Q: The target is the putative ATP-dependent zinc protease domain-containing protein from Orrella marina.

Target sequence: MSAAPVSAAGQASSDKPGKSVRTKDLAIAGYVENVKIFPENLTFESRMDTGATTSSLNALNQKRFERAGKEWIRFDVIDPENDNKKVTLEREIVRNVRILRHDGNHQRRPVVRIGFCIGSSYREGDVSLQDRTELSYQLLVGRNHMKNLVLIDSAHKHLLGPDCPRP

Starting binder: QKPPPQVKVVLPKDPSIDPDEVADKLADNQLADVDEIIVVPSDYDKAFEFYKELVKNFKDDPEIRPHFDEIKEFIEEIKAQ

Structure prediction before any mutation:
């Protein structure tokens, strides 16, 4: 299977296991796409980050709390489509990445699950929560949200718009 | 409950590379099972003090303890420079 630029999609290669070819038609996404997250229906212009396994989201004012014996996090995101107003989200922390440093300032970076709509495809996956004041992109989409859904066209942006049914 | 965390040790063998930057990129770009990152400084005195604190605090931690030898070996390498 050549990665024909195309969209002449229907001409599958037969020289390797057909399992990957037969799982899904892959959409062509640009290196930046508008991605919607659920259930809050927030849309972000997002970098499609094939160098990252885990997606990341800028999450301000992070506050950890416990609910029913599980660790949760409350945080604010900036909604670029509503005058950069802050929206407060809550998610269960499914894991923490702990960073041990020599100066004793150990960090715990929370990972939550968030559903993304990319083009017409919906997928839930792990999202690392960042806390950065000045970012060009509030959302970076990693391979855990892209695999088997898209091929990335490094020359273009905004080839897709989010158009998923409500989950 | 959960399996023990997957641990990654950042050893600054290339002096042009900031180990804190590597750690931030690992945490941001997580390989599928990395849950803990240990960032060893490149300065010998800081690395040795950090090693002592790690041994003191994690000697009974079955996921971190196996990395003590790796860190000690790195410290001896930078001492020899």
């Amino acid at each position: 299977m050549s990665a024909a630029p195309v969209s002449a999609a229907g001409q599958a290669s037969s020289d390797k296991p057909g399992k990957s070819v037969r799982t899904k038609d892959l959409a062509i996404a640009g290196y930046v796409e508008n991605v919607k997250i659920f259930p809050e229906n927030l849309t972000f212009e997002s970098r499609m980050d094939t160098g990252a396994t885990t997606s990341s989201l800028n999450a301000l004012n992070q506050k950890r709390f416990e609910r029913a014996g599980k660790e949760w996090i409350r945080f604010d995101v900036i909604d670029p489509e509503n005058d950069n107003k802050k929206v407060t989200l809550e998610r269960e922390i499914v894991r923490n990445v702990r960073i041990l440093r020599h100066d004793g300032n150990h960090q715990r970076r929370p990972v939550v699950r968030i559903g993304f709509c990319i083009g017409s495809s919906y997928r839930e996956g792990d999202v690392s929560l960042q806390d950065r004041t000045e970012l060009s992109y509030q959302l970076l989409v990693g391979r855990n949200h892209m695999k088997n859904l898209v091929l990335i066209d490094s020359a273009h942006k905004h080839l897709l718009g989010p158009d998923c049914p409500r989950p | 409950q959960k399996p023990p965390p997957q641990v990654k040790v950042v050893l600054p063998k290339d002096p042009s590379i900031d180990p804190d930057e590597v750690a931030d990129k690992l945490a941001d770009n997580q390989l599928a099972d990395v849950d803990e990152i240990i960032v060893v400084p490149s300065d010998y005195d800081k690395a040795f003090e950090f090693y002592k604190e790690l041994v003191k605090n994690f000697k009974d931690d079955p996921e971190i303890r196996p990395h003590f030898d790796e860190i000690k070996e790195f410290i001896e390498e930078i001492k020899a420079q």

A: All structures and outcomes here are computed, not measured, so real binding may differ.

Q: The first trial changes the binder's I to M at position 37 and F to Y at position 50. Do you estimate that binding strengthens, weakens or holds?

A: It weakens greatly, by this estimate. Strand residue I37 originally rests against target V97 and I99, and helix residue F50 against target L100, R101 and H102. The variant has no reliable placement, so neither edit can be singled out.

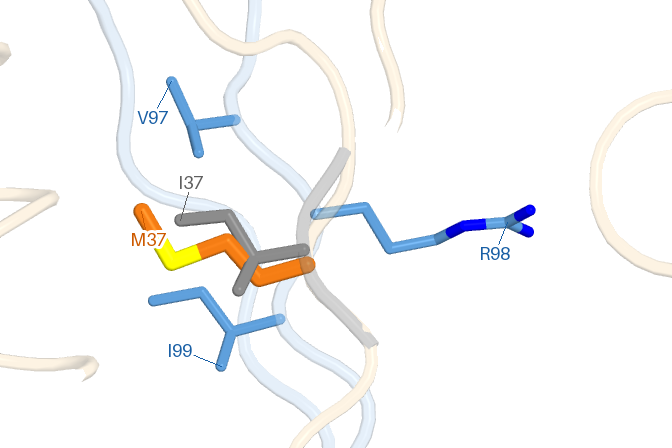
I to M at position 37 beside target V97, R98 and I99, with the old side chain gray, the new one orange and target residues blue. The close-ups each come from a single predicted structure, whose polar contacts are dashed; only those that persist from model to model count as bonds in the text.

Q: Is D to S at position 20, with D to Y at position 28, worth pursuing?

A: No, predicted binding is far worse. These first-helix aspartates form salt bridges, D20 with target R101 and D28 with target R109 and R132. Losing both charges may explain why the model cannot settle on a pose.

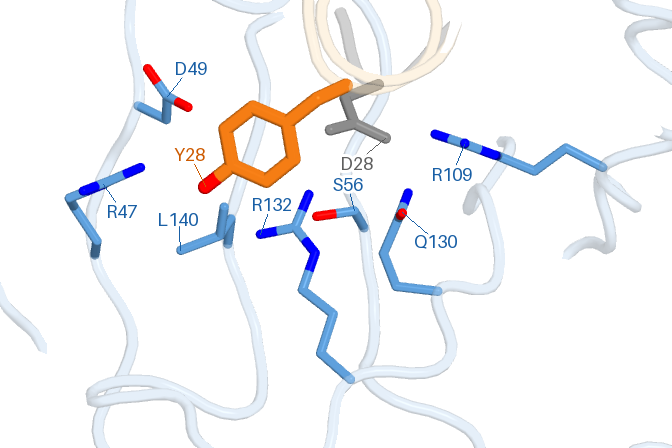
D to Y at position 28, overlaid on the earlier pose, near target R109 and R132.

Q: Compare N to Y at position 29 plus F to L at position 50 with the running best: which binds more tightly?

A: The running best, by a wide predicted margin. Loop residue N29 makes a backbone hydrogen bond with target T53, while leucine removes the ring lying against target H102. The new contacts are too uncertain to explain the drop.

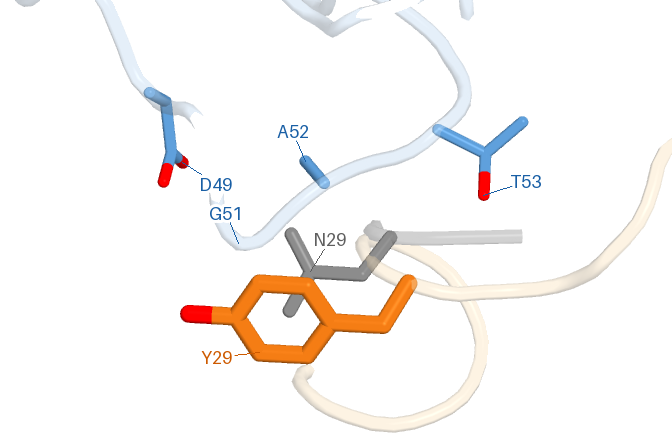
N to Y at position 29 near target G51, A52 and T53.

Q: What is your estimate for D to Y at position 28 with I to R at position 64?

A: Much weaker binding is predicted, with no dependable pose. D28 again loses its charge. Loop residue I64 only grazes target R98 and L100, and an arginine there might be repelled by R98.

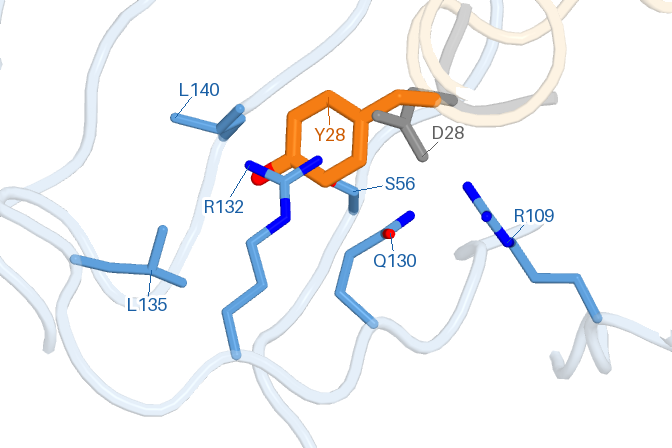
D to Y at position 28, overlaid on the earlier pose, beside target R109, Q130 and R132.

Q: Is D to Y at position 20, with Q to I at position 30, worth taking further?

A: No, it is expected to bind far worse. The pair removes the charge facing target R101 and makes a polar loop residue near target T53 hydrophobic. Without a trustworthy pose, the cause stays open.

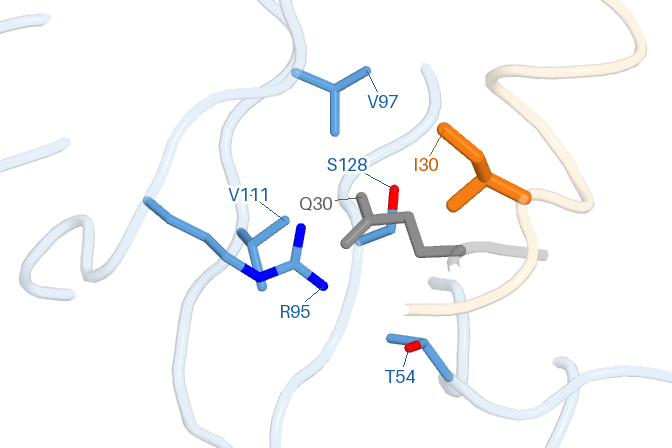
Q to I at position 30 near target T54, R95 and V97.

Q: Which binds more tightly, the running best or L to M at position 54 with F to W at position 58?

A: Neither; they look about equivalent in the prediction. On the second helix, M54 packs against target L100, which L54 only brushes. The larger W58 keeps L100 and reaches target N105 and H106. However, the pose shifts and the binder loses backbone bonds to target T53 and R98, perhaps offsetting the gains. The starting design stays.

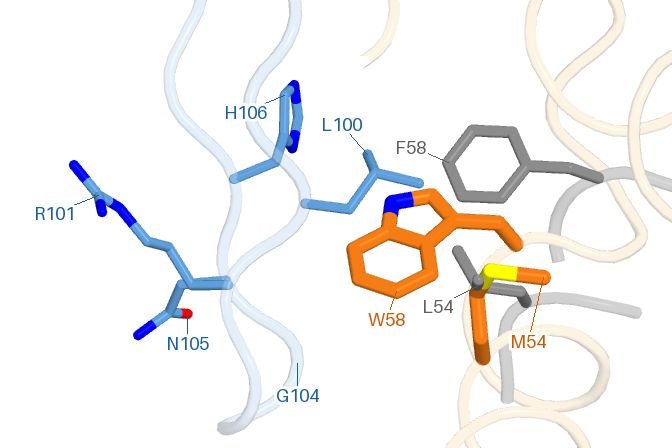
L to M at position 54 and F to W at position 58 near target L100, N105 and H106, with the old binder overlaid on the new pose.

Q: Does Q to I at position 30, with F to Q at position 50, strengthen, weaken or preserve binding?

A: It weakens it, by this estimate. The loop near target T53 loses a polar group, and the helix loses its aromatic contact with target L100 through H102. Either could matter, as the variant's placement is uncertain.

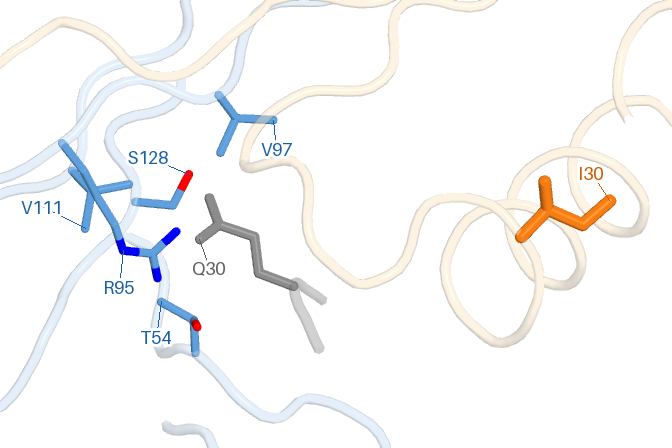
Q to I at position 30, overlaid on the earlier pose, near target T54, R95 and V97.

Q: Is D to Y at position 20, with E to T at position 36, worth pursuing?

A: Not for binding; the prediction is about unchanged, so the starting design stays. Y20 trades a salt bridge for packing on target R101 and a hydrogen bond to target H102. On the strand, T36 replaces the salt bridge to target R98 with a hydrogen bond and still touches target L100. Neither charge seems essential.

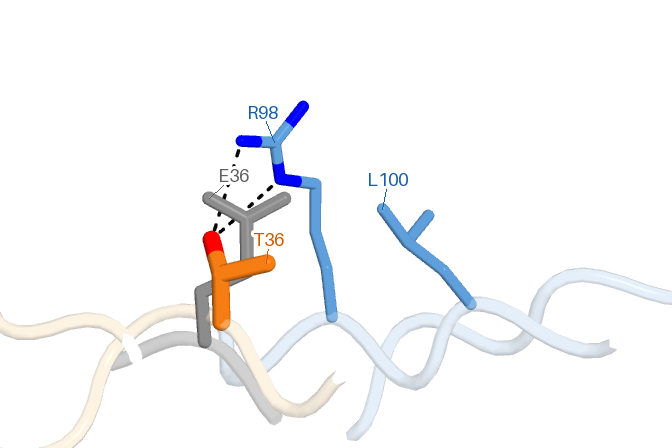
E to T at position 36 beside target R98 and L100.

Q: How does A to E at position 27, with I to Q at position 37, compare with the running best?

A: The running best is predicted to bind far more tightly. Binder A27 sits against target I99 and R109, and I37 against target V97 and I99. Polar side chains plausibly suit this greasy patch poorly, though no clear pose confirms it.

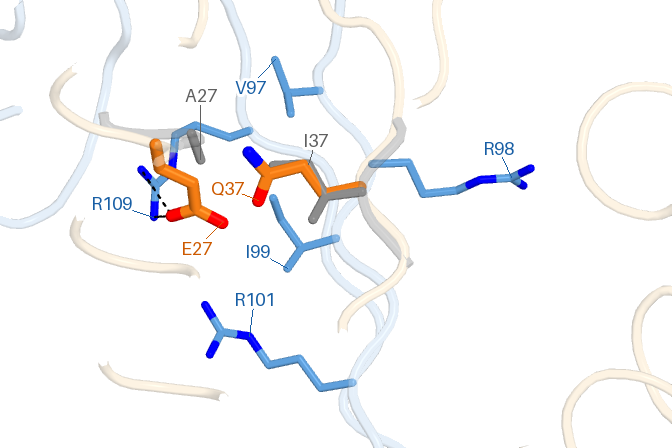
A to E at position 27 and I to Q at position 37 near target V97, I99 and R109.

Q: What do you expect from F to W at position 50 with F to A at position 58?

A: A large loss of predicted binding. Both phenylalanines cover target L100. Enlarging one and truncating the other may spoil that fit, but the variant cannot be placed with confidence.

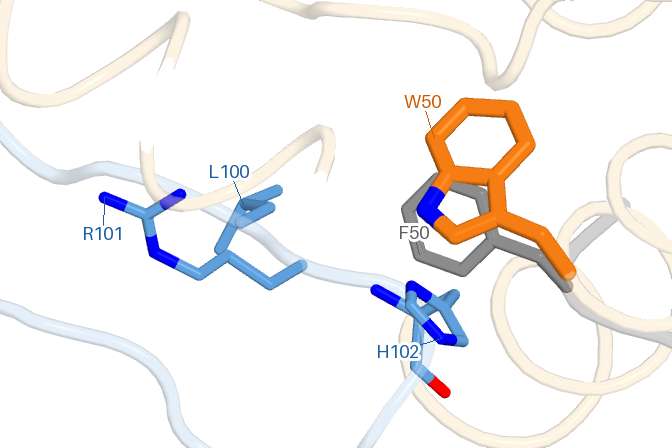
F to W at position 50, overlaid on the earlier pose, near target L100, R101 and H102.

Q: Is E to I at position 36, with S to D at position 42, worth pursuing?

A: Yes, it is predicted to bind better and becomes the running best. I36 packs on target R98 without the salt bridge, and loop position 42 makes no lasting contact before or after. Binder D20 gains hydrogen bonds to target R101 and H102, and Q30 takes over the backbone bond to target T53. Isoleucine's preference for strands may help, but neither edit is tested alone.

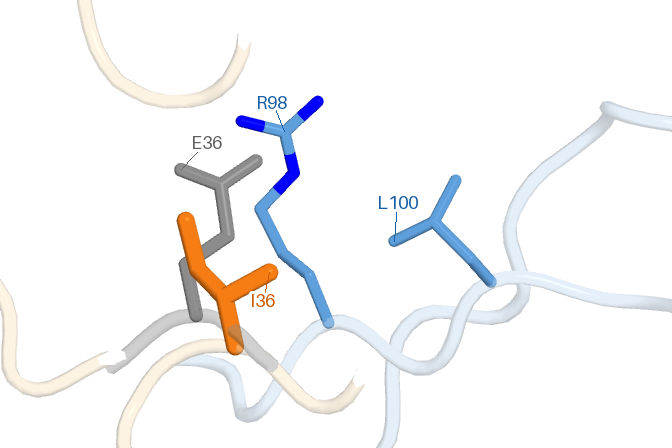
E to I at position 36 beside target R98 and L100.

Q: Which binds more tightly, this new running best or I to V at position 36 with P to F at position 41?

A: The variant, by a large predicted margin, and it is carried forward. Where I36 packs on target R98, V36 makes backbone hydrogen bonds with target N96 and R98. The pose shifts, with the strand pairing sliding by one residue. Binder D28 gains backbone bonds to target T53 and T54, and N29 bonds to target G51, while some first-helix contacts with target R101 and H102 go. F41, replacing a proline with no lasting contact, only skims H102, so the benefit probably lies in the rearrangement.

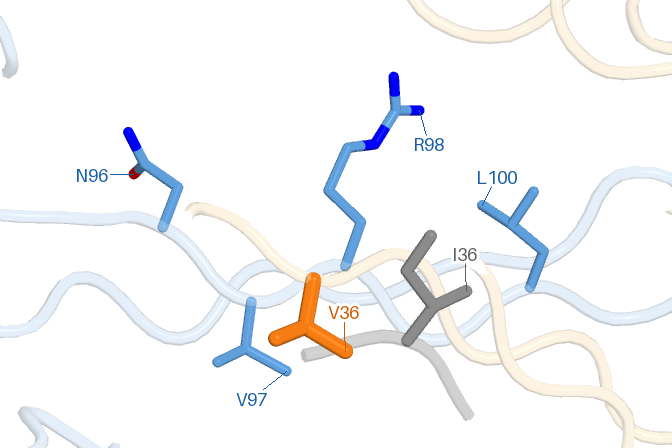
I to V at position 36 beside target N96, V97 and R98.

Q: Does D to N at position 28, with V to S at position 34, strengthen, weaken or preserve binding?

A: It weakens it sharply, by this estimate, leaving no reliable pose. Asparagine could keep D28's backbone bonds but not its salt bridge to target R109. Loop residue V34 hardly reaches target R95, though serine might loosen the loop.

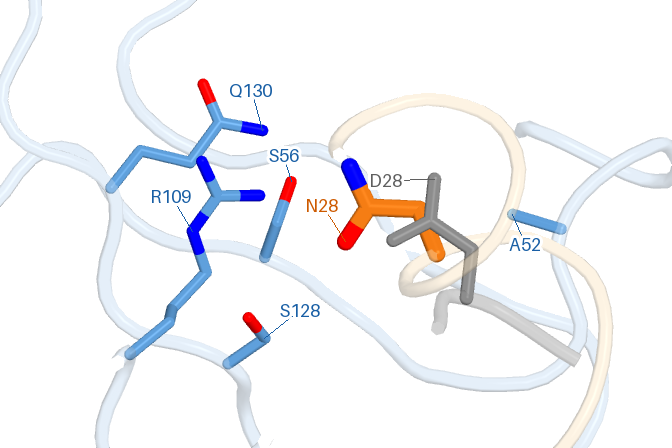
D to N at position 28 near target A52, R109 and Q130.

Q: Is A to M at position 27, with I to A at position 37, worth pursuing?

A: No, computed binding is far worse. M27 packs on target I99 and R109, which alanine only brushes. A37 gives up I37's packing on target L100 and makes backbone bonds with target R98 and L100, as in the earlier strand pairing. Binder D28 loses target T54 and R109, and N29 loses target G51, suggesting that the favorable arrangement is undone.

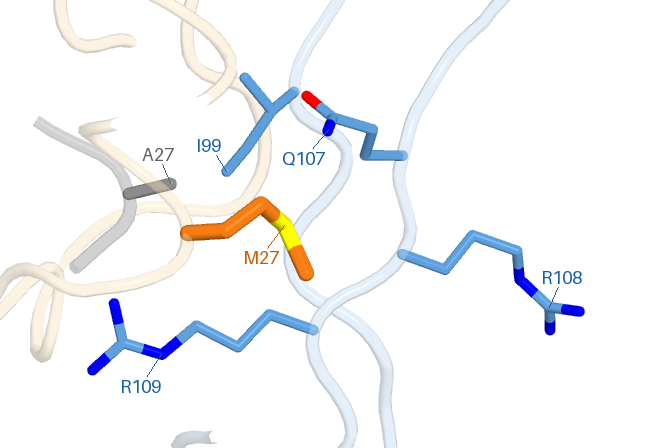
A to M at position 27 near target I99 and R109, with the old binder overlaid on the new pose.

Q: Compare F to K at position 50 plus Y to F at position 51 with the running best: which binds more tightly?

A: Neither; the predictions are similar, and the running best stays. K50 lies against target H102 as the ring does, presumably using its long hydrocarbon stem. Position 51 has no steady target contact either way.

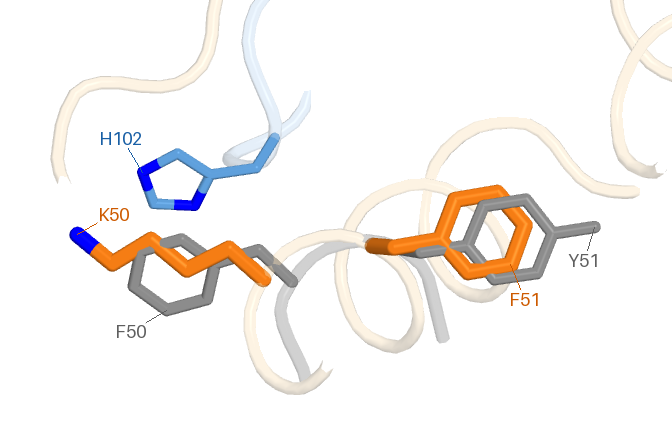
F to K at position 50 and Y to F at position 51, with target H102.

Q: What is your estimate for F to Y at position 50 with F to A at position 58?

A: Binding is roughly preserved, by this estimate, and neither edit is kept. Y50 still meets target H102. A58 loses target L100, G104 and H106, and binder N57 loses its packing on target D103. The contacts do not explain why this costs so little.

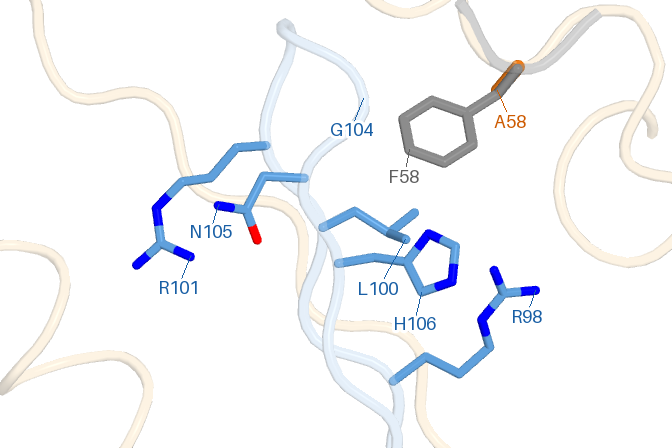
F to A at position 58 near target L100, G104 and H106.

Q: Is D to N at position 42, with E to Q at position 63, worth pursuing?

A: No, it is expected to bind far worse. Loop residue E63 forms salt bridges with target R98 and R108, whereas Q63 only hydrogen-bonds to R98. N42 loses D42's faint contact with target R101 and H102. The pose shifts, breaking the binder's bonds to target G51, T53 and T54. Reduced attraction to this arginine-rich surface is a plausible cause.

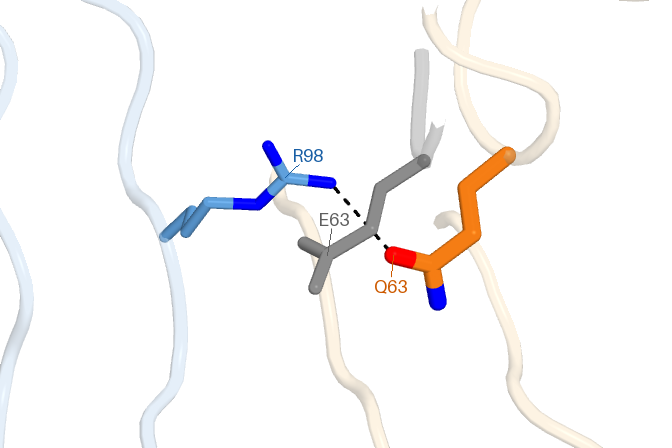
E to Q at position 63 beside target R98, with the old binder overlaid on the new pose.

Q: Which design is best overall?

A: The one carrying E to V at position 36, P to F at position 41 and S to D at position 42. It has a confidently modelled interface and is predicted to bind far better than the start.

Final binder: QKPPPQVKVVLPKDPSIDPDEVADKLADNQLADVDVIIVVFDDYDKAFEFYKELVKNFKDDPEIRPHFDEIKEFIEEIKAQ

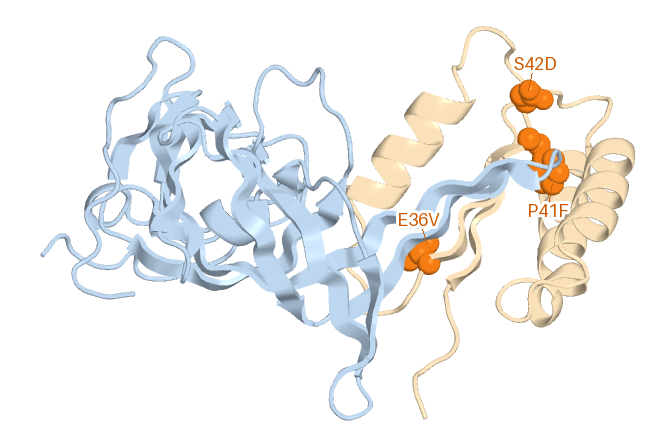
The final complex, with the target pale blue, the binder pale orange and side chains that differ from the start as orange spheres.

Q: What does this target want from a binder?

A: The predictions favor a strand whose V36, I38 and V40 pair through their backbones with target N96, R98 and L100, with hydrophobic I37 against L100. Binder D28 and N29 anchor the target's G51 to T54 loop through hydrogen bonds.

They also favor acidic side chains facing the target's arginines: D20 at R101, D24 and D28 at R109, D33 at R95, D61 at R98, and E63 at R98 and R108. In the final pose, binder positions 50 and 58 are more forgiving, accepting lysine or tyrosine at 50 and alanine at 58.

The predictions argue against neutralizing D28 or E63, enlarging A27, or replacing I37 with a small or polar residue. Each warning comes from paired edits, so the individual blame remains an inference.